# Fitting a minibinder to a YCII-related domain-containing protein

This site on a YCII-related domain-containing protein posed a problem of fit. Its helices displayed flexible, oily methionines among polar glutamines, while its loops offered prolines, glycines and backbone groups. A binder had to cover the nonpolar surface without stranding polar atoms away from water.

Target sequence: MSKFIVMYHARAPYMQMMQEMGATQEDMQAQMQAWMEWAGRCGDVLPEMGGPMVGNLKLTNAGSSASDRNVVGYSILEAENMAGAQAILEDHPHFKLDPSCEIEVHEVMNMPGQG

Starting minibinder: GEAEREALEVLEYFLSALEEVVDELSREQRQFVIRFLESQLDRLAQFEDYVEQLIDPEGRPYTEEDVEELAAFIEELARDVEEILRRAQ

This is the structural model for those sequences.
């Protein structure tokens, strides 16, 4: 079993995107319900459902700037491999928020003896 | 600043959605919500302590009205978080 860092991308910061879409409270309730249903289906393979994220600071040795990546949330999954992580994320509610929404997945390498 | 205000607005939006669904959540689903909300309550308390110390770039306090409005917003969100936590537990 490996941990996978899941990053939820959008075309703009969350509140800006919601304003541009004209999203209603009813839309947000539906999205929240879909996320909770997904989390419930995952159970133990979702040690962290995560939460919304704000800010997109990029730091370099030359200074700081806003990142051009809009990561609006995260989760932590457990799966045997990347294909397993991908299956867990199939039809994820984030894909239904906006056509630009993407999910980026990174596998955390296990160290020897981590079981 | 701007990042802090964005975070408060995002929280407000999520709380309004959570309020409508929390009573229908399973015990397992509620654990995710409880962990998130406890974290947010801590952040709100920290921000509330800091907001009264805000100064402008010239070293002057922000207007009393600006501070009062932001503090009132933080207090409102804290009450909403506490209410949803009670319903989830």

None of these binders was made or assayed; all structures and outcomes were computed. Every substitution was in the binder, and each design was built from and compared with the current lead, initially the starting sequence.

## 1. Positions 28, 32 and 35

With glutamate 28 changed to arginine, phenylalanine 32 to valine and arginine 35 to valine, predicted recognition of the target was poorer than in the current lead. On binder helix 2, Arg28 gained a hydrogen bond to the target's Gly40 backbone. Val32 kept target Ala39 and Met49 but lost Leu46, and position 35 no longer grazed target Pro47. The losses apparently outweighed the gains.

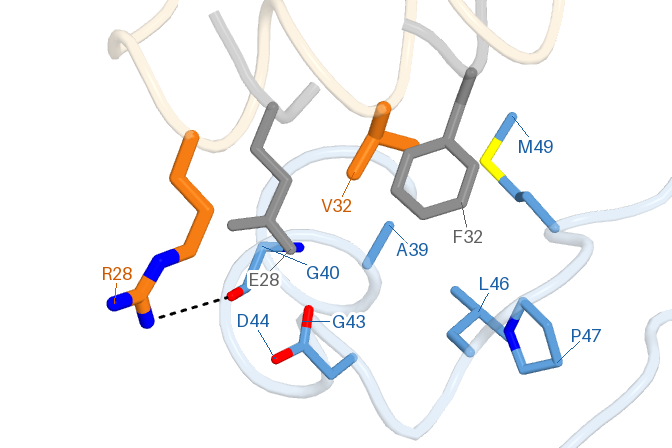
Phenylalanine 32 to valine and glutamate 28 to arginine near target Gly40 and Leu46, with old side chains gray, new ones orange and target residues blue. Here and below, any dashes link polar atoms that lie close in one sampled model; the description keeps to bonds found in a majority of the models.

## 2. Positions 10, 14, 20 and 36

For valine 10 to isoleucine, phenylalanine 14 to leucine, glutamate 20 to arginine and phenylalanine 36 to histidine, the computed outcome was strongly negative for binding. No reliable pose emerged. Both phenylalanines had rested against target Pro52, and aromatic faces suit proline rings, so replacing them was a plausible cause.

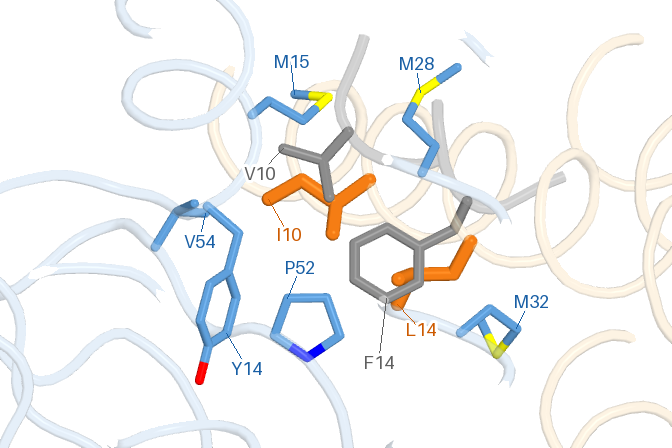
Valine 10 to isoleucine and phenylalanine 14 to leucine near target Tyr14, Met32 and Pro52.

## 3. Positions 14, 18, 32 and 35

Phenylalanine 14 to valine, leucine 18 to phenylalanine, phenylalanine 32 to glutamate and arginine 35 to lysine gave a large predicted impairment. The binder could not be placed with confidence. Two side chains covering target Met32 had been reshaped, and a charge introduced opposite target Leu46 and Met49, where shedding water would be costly.

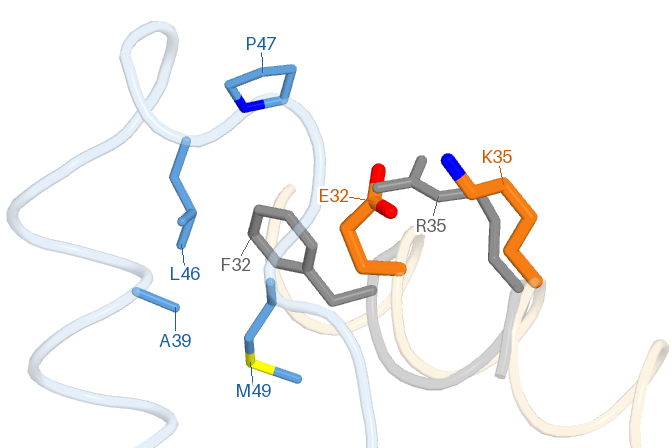
Phenylalanine 32 to glutamate and arginine 35 to lysine, overlaid on the earlier pose near target Leu46, Pro47 and Met49.

## 4. Positions 13, 21, 31 and 59

Relative to the current lead, tyrosine 13 to isoleucine, valine 21 to isoleucine, glutamine 31 to arginine and glycine 59 to aspartate made a far better predicted binder. On helix 1, Ile13 retained target Met15 and Met28 while releasing Met18. Ile21, one carbon larger than valine, settled against target Gln29, Met32 and Gln33, previously only brushed. Arg31 formed a salt bridge with target Asp44, while Asp59, in a loop, made no lasting contact. Closer packing and charge pairing may both have helped. All four substitutions were carried forward.

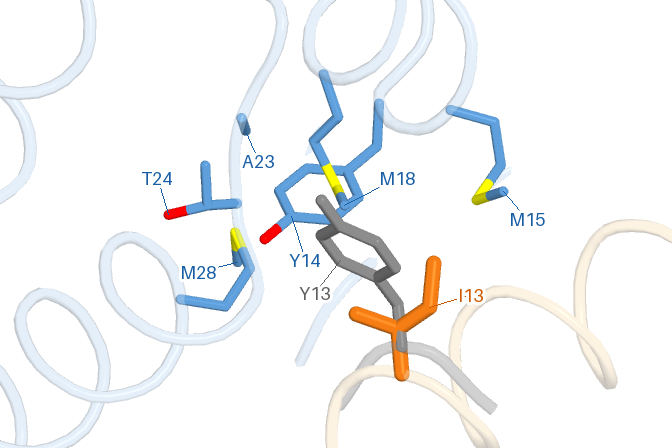
Tyrosine 13 to isoleucine near target Met15, Met18 and Met28.

## 5. Positions 25, 33 and 36

In the variant combining leucine 25 to asparagine, valine 33 to phenylalanine and phenylalanine 36 to tyrosine, modelled recognition was far poorer. Its placement was uncertain. Binder Leu25 and Val33 had shared target Met36, and making one polar and the other bulky may have spoiled that fit.

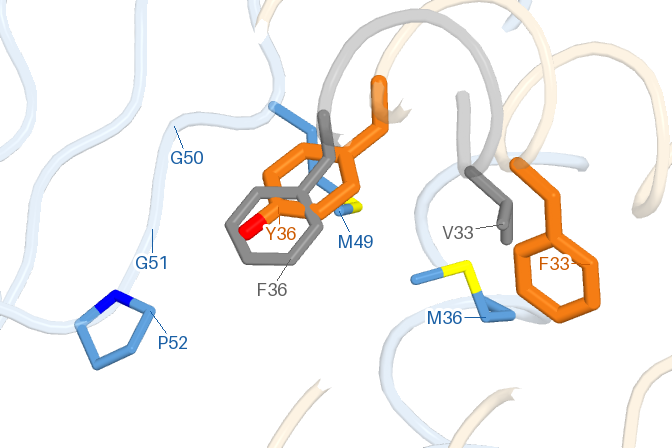
Phenylalanine 36 to tyrosine and valine 33 to phenylalanine near target Met36 and Pro52.

## 6. Positions 9, 14, 28 and 31

Computed against the current lead, glutamate 9 to lysine, phenylalanine 14 to lysine, glutamate 28 to aspartate and arginine 31 to glutamine were negative for binding. Lysine's hydrocarbon stem can pack, and Lys9 reached target Met15 while Lys14 kept target Met32 and Pro52. However, position 14 lost target Tyr14, the shorter Asp28 left target Gly40, and the salt bridge to target Asp44 disappeared.

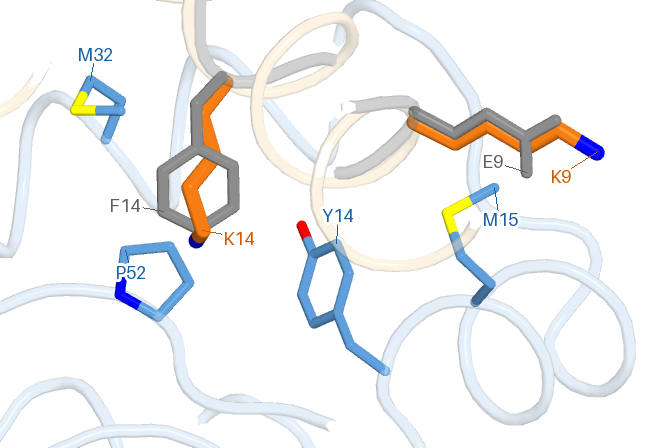
Phenylalanine 14 to lysine and glutamate 9 to lysine near target Tyr14, Met15 and Pro52.

## 7. Positions 6, 20 and 29

Glutamate 6 to arginine, glutamate 20 to alanine and glutamine 29 to glutamate amounted to a predicted impairment. Ala20 and Glu29 kept their respective target partners, Gln29 and Met36. Arg6 lost target Val54, and binder Val10 lost target Tyr14, suggesting that the start of helix 1 had loosened.

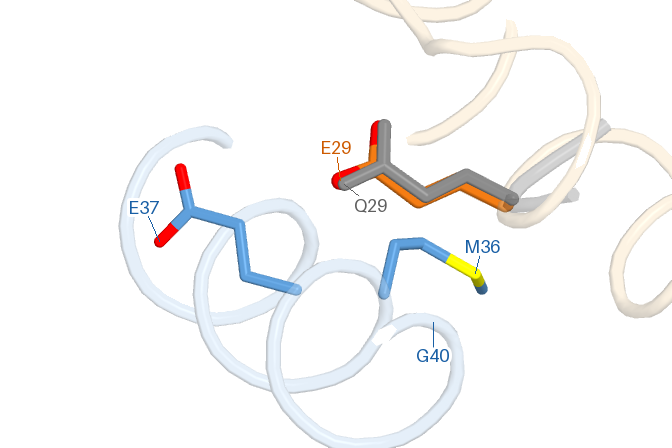
Glutamine 29 to glutamate near target Met36 and Glu37.

## 8. Positions 9, 14, 18 and 20

Glutamate 9 to tryptophan, phenylalanine 14 to methionine, leucine 18 to serine and glutamate 20 to asparagine made a much poorer predicted binder than the current lead. No dependable complex was obtained. Small, polar serine was probably a poor replacement for leucine against target Met32, although its effect was not isolated.

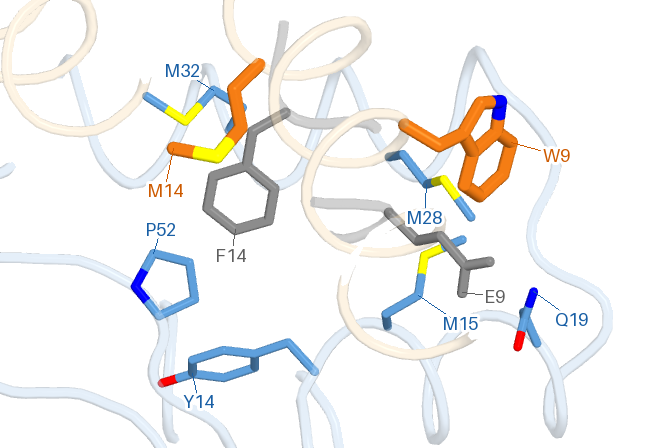
Phenylalanine 14 to methionine and glutamate 9 to tryptophan near target Met15, Met32 and Pro52.

## 9. Positions 16, 18, 20 and 25

With serine 16 changed to valine, leucine 18 to alanine, glutamate 20 to leucine and leucine 25 to valine, predicted recognition declined. Val16, lacking a hydroxyl, traded hydrogen bonds to target Gln25 for simple packing, which Leu20 joined. The shortened Ala18 scarcely reached target Met32, and Val25 lost target Met36. New packing on a glutamine seemingly could not repay these losses.

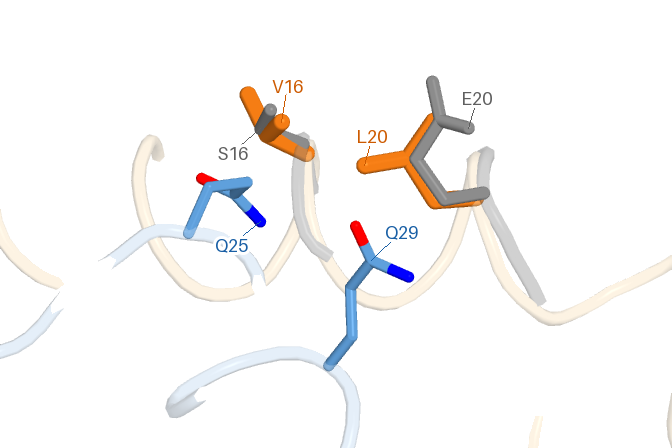
Glutamate 20 to leucine and serine 16 to valine near target Gln25 and Gln29.

## 10. Positions 18, 21 and 28

For leucine 18 to valine, isoleucine 21 to threonine and glutamate 28 to glutamine, the computed effect on binding was strongly negative. The pose was unresolved. Binder Leu18 and Ile21 had both covered target Met32, so a smaller, more polar patch there was a likely weakness.

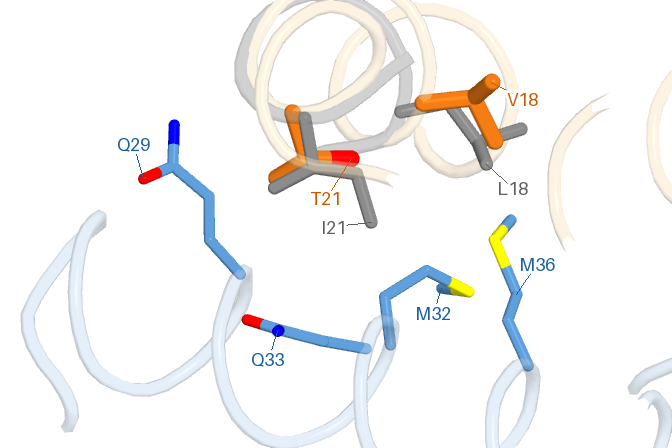
Isoleucine 21 to threonine and leucine 18 to valine near target Met32 and Gln33.

## 11. Positions 13, 29 and 31

Isoleucine 13 to tyrosine, glutamine 29 to glutamate and arginine 31 to glutamine were expected to impair binding. Tyr13 held target Met15 but not Met28, while Glu29 stayed on target Met36. The salt bridge to target Asp44 vanished, as did binder Arg35's hydrogen bond to the target's Pro47 backbone. Either reversion, or the added charge, could have been responsible.

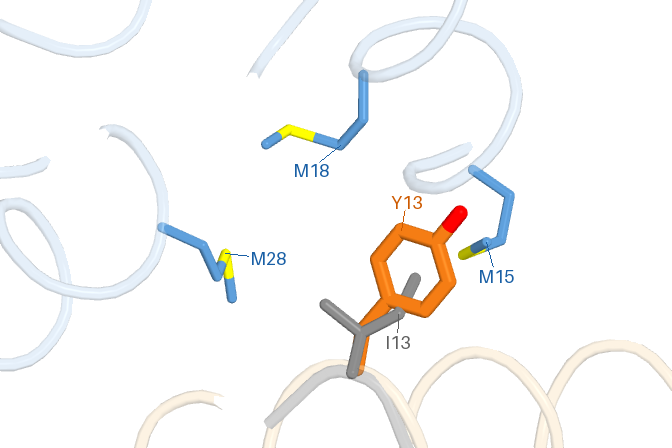
Isoleucine 13 to tyrosine near target Met15 and Met28.

## 12. Positions 6, 29 and 36

Relative to the current lead, glutamate 6 to phenylalanine, glutamine 29 to lysine and phenylalanine 36 to lysine made a far weaker predicted binder. Without a trustworthy pose the cause remained open, but exchanging the ring on target Pro52 for a flexible, charged chain was one candidate.

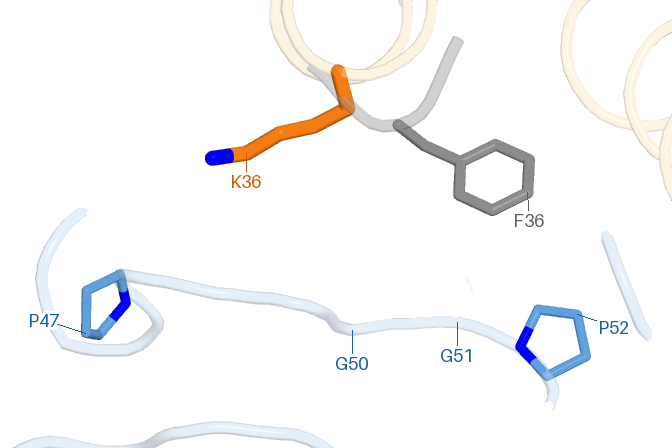
Phenylalanine 36 to lysine, overlaid on the earlier pose near target Gly51 and Pro52.

## 13. Positions 7, 13, 16 and 32

In the variant carrying alanine 7 to valine, isoleucine 13 to tryptophan, serine 16 to tyrosine and phenylalanine 32 to valine, predicted recognition fell sharply. No convincing arrangement was found. Large rings on successive turns of helix 1 may have crowded target Met15, Gln25 and Met28.

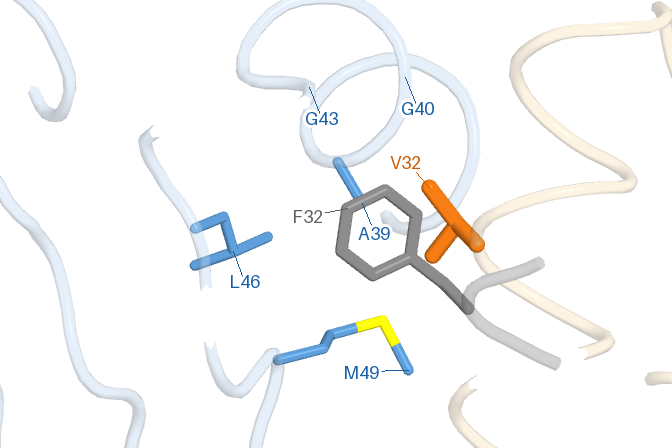
Phenylalanine 32 to valine near target Ala39, Leu46 and Met49.

## 14. Positions 3, 10 and 24

Computed against the current lead, alanine 3 to proline, valine 10 to isoleucine and glutamate 24 to aspartate were positive for binding. Ala3 had only skimmed target Val54, whereas Pro3 lay against target Gly55, and proline is often tolerated in a helix's first turn. Ile10 kept target Tyr14, Met15 and Pro52, perhaps filling the space more fully. Asp24 stayed clear of the target. This design became the current lead.

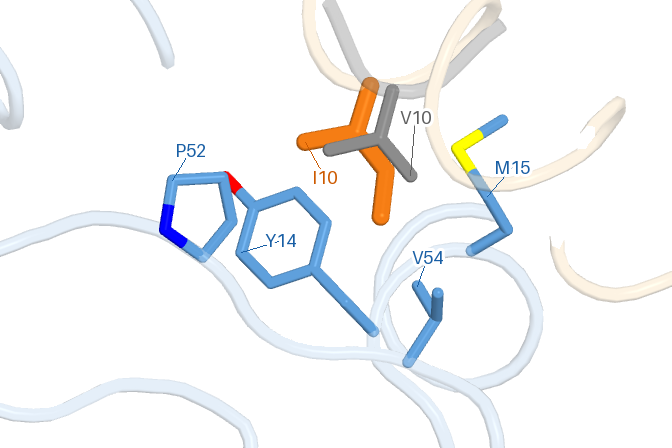
Valine 10 to isoleucine near target Tyr14, Met15 and Pro52.

## 15. Positions 28, 29 and 32

Glutamate 28 to alanine, glutamine 29 to aspartate and phenylalanine 32 to alanine were predicted to be roughly a wash. Ala28 removed a negative charge near target Asp44, but Asp29 placed one near target Glu37. Ala32 kept target Ala39 and gave up Gly43, Leu46 and Met49, while binder Leu18 and Phe36 gained target Met36. The ring at 32 therefore seemed dispensable here, possibly through compensation.

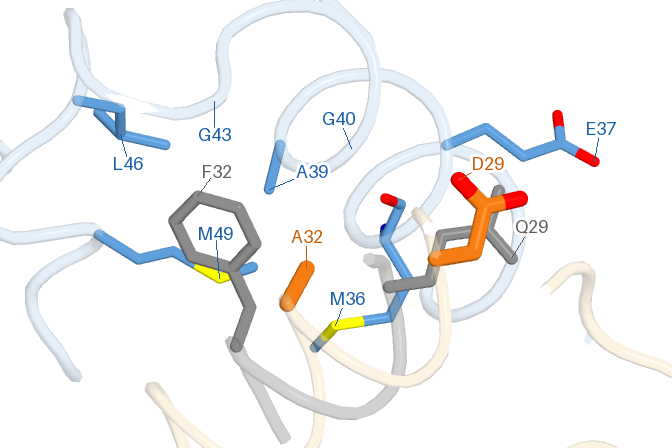
Phenylalanine 32 to alanine and glutamine 29 to aspartate near target Glu37, Ala39 and Leu46.

## 16. Positions 3, 6, 7 and 36

Proline 3 to threonine, glutamate 6 to aspartate, alanine 7 to lysine and phenylalanine 36 to glutamate made a much poorer modelled binder than the current lead. None of the new residues held a steady contact, and binder Ile10 lost target Tyr14 and Pro52. The hold on the target loop bearing Pro52, Val54 and Gly55 appeared largely undone.

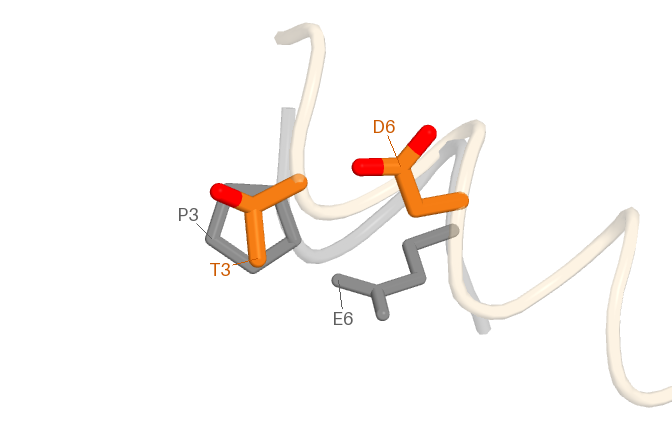
Glutamate 6 to aspartate and proline 3 to threonine, with the old binder overlaid on the new pose and no target residue near enough to draw.

## 17. Positions 10, 21, 35 and 43

With isoleucine 10 changed to valine, isoleucine 21 to leucine, arginine 35 to leucine and arginine 43 to leucine, predicted recognition was far poorer. Positions 10 and 21 kept their partners, and neither arginine had been firmly engaged. Binder Ala17 lost target Met28 and binder Val33 lost target Met36, but the contacts did not explain so large a decline.

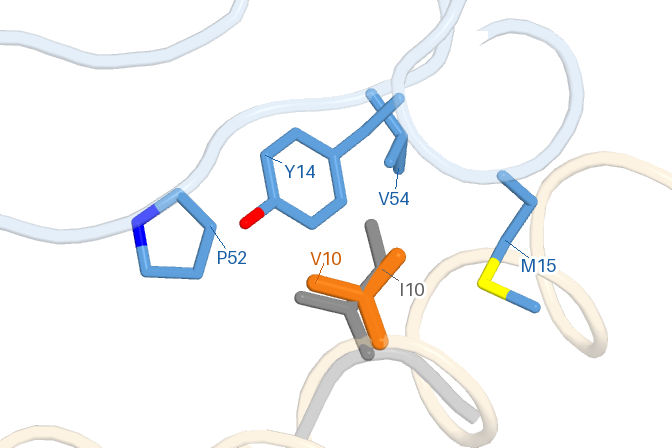
Isoleucine 10 to valine near target Tyr14, Met15 and Pro52.

## 18. Positions 20, 21, 29 and 36

For glutamate 20 to lysine, isoleucine 21 to serine, glutamine 29 to lysine and phenylalanine 36 to tryptophan, the computed outcome was strongly negative for binding. The binder's position was poorly defined. Serine probably could not cover target Met32 and Gln33 as isoleucine had, and tryptophan may have fitted poorly against target Pro52.

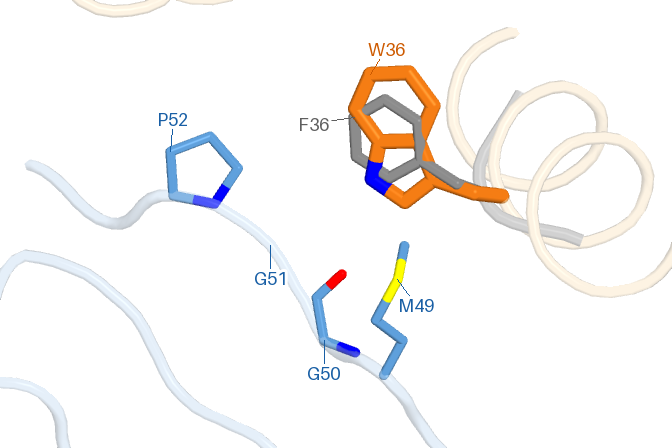
Phenylalanine 36 to tryptophan, overlaid on the earlier pose near target Met49 and Pro52.

## What the target wanted

Design 14 was the best overall, with far better predicted binding than the start and a confidently modelled interface. It combined Ile13, Ile21, Arg31 and Asp59 from design 4 with Pro3, Ile10 and Asp24.

Final sequence: GEPEREALEILEIFLSALEEIVDDLSREQRRFVIRFLESQLDRLAQFEDYVEQLIDPEDRPYTEEDVEELAAFIEELARDVEEILRRAQ

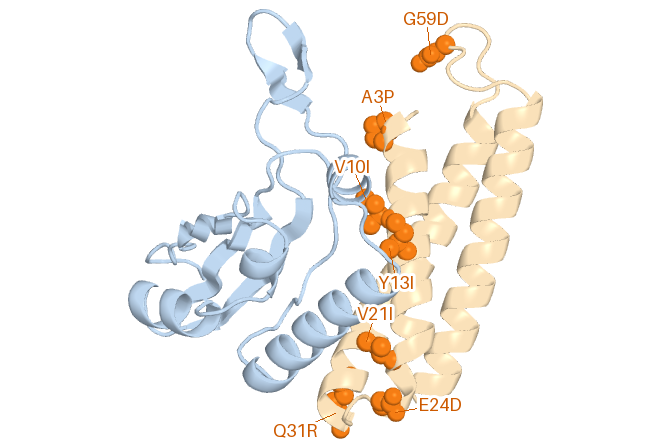
The final complex, with the target pale blue, the binder pale orange and side chains that differ from the start as orange spheres.

Because substitutions came in groups, preferences at single positions remained inferences. The predictions favored a continuous nonpolar face on binder helix 1: isoleucine at 10 against target Tyr14, Met15 and Pro52, isoleucine at 13 against target Met15 and Met28, and binder Ala17, Leu18 and Ile21 around target Met32. They favored phenylalanines at 14 and 36 against target Pro52, and aliphatic side chains at 25 and 33 against target Met36.

At the edges, the favored binder placed Pro3 on target Gly55, Glu6 on target Val54, and a small hydrogen-bonding serine at 16 beside target Gln25. Arginine at 31 accompanied the better predictions, although its salt bridge was not among the final contacts. Position 32 accepted alanine in one combination.

The predictions disfavored combinations that shortened binder Leu18, made positions 18, 21 or 25 polar, put large rings at 13 and 16, or replaced either phenylalanine on target Pro52, even with another aromatic residue.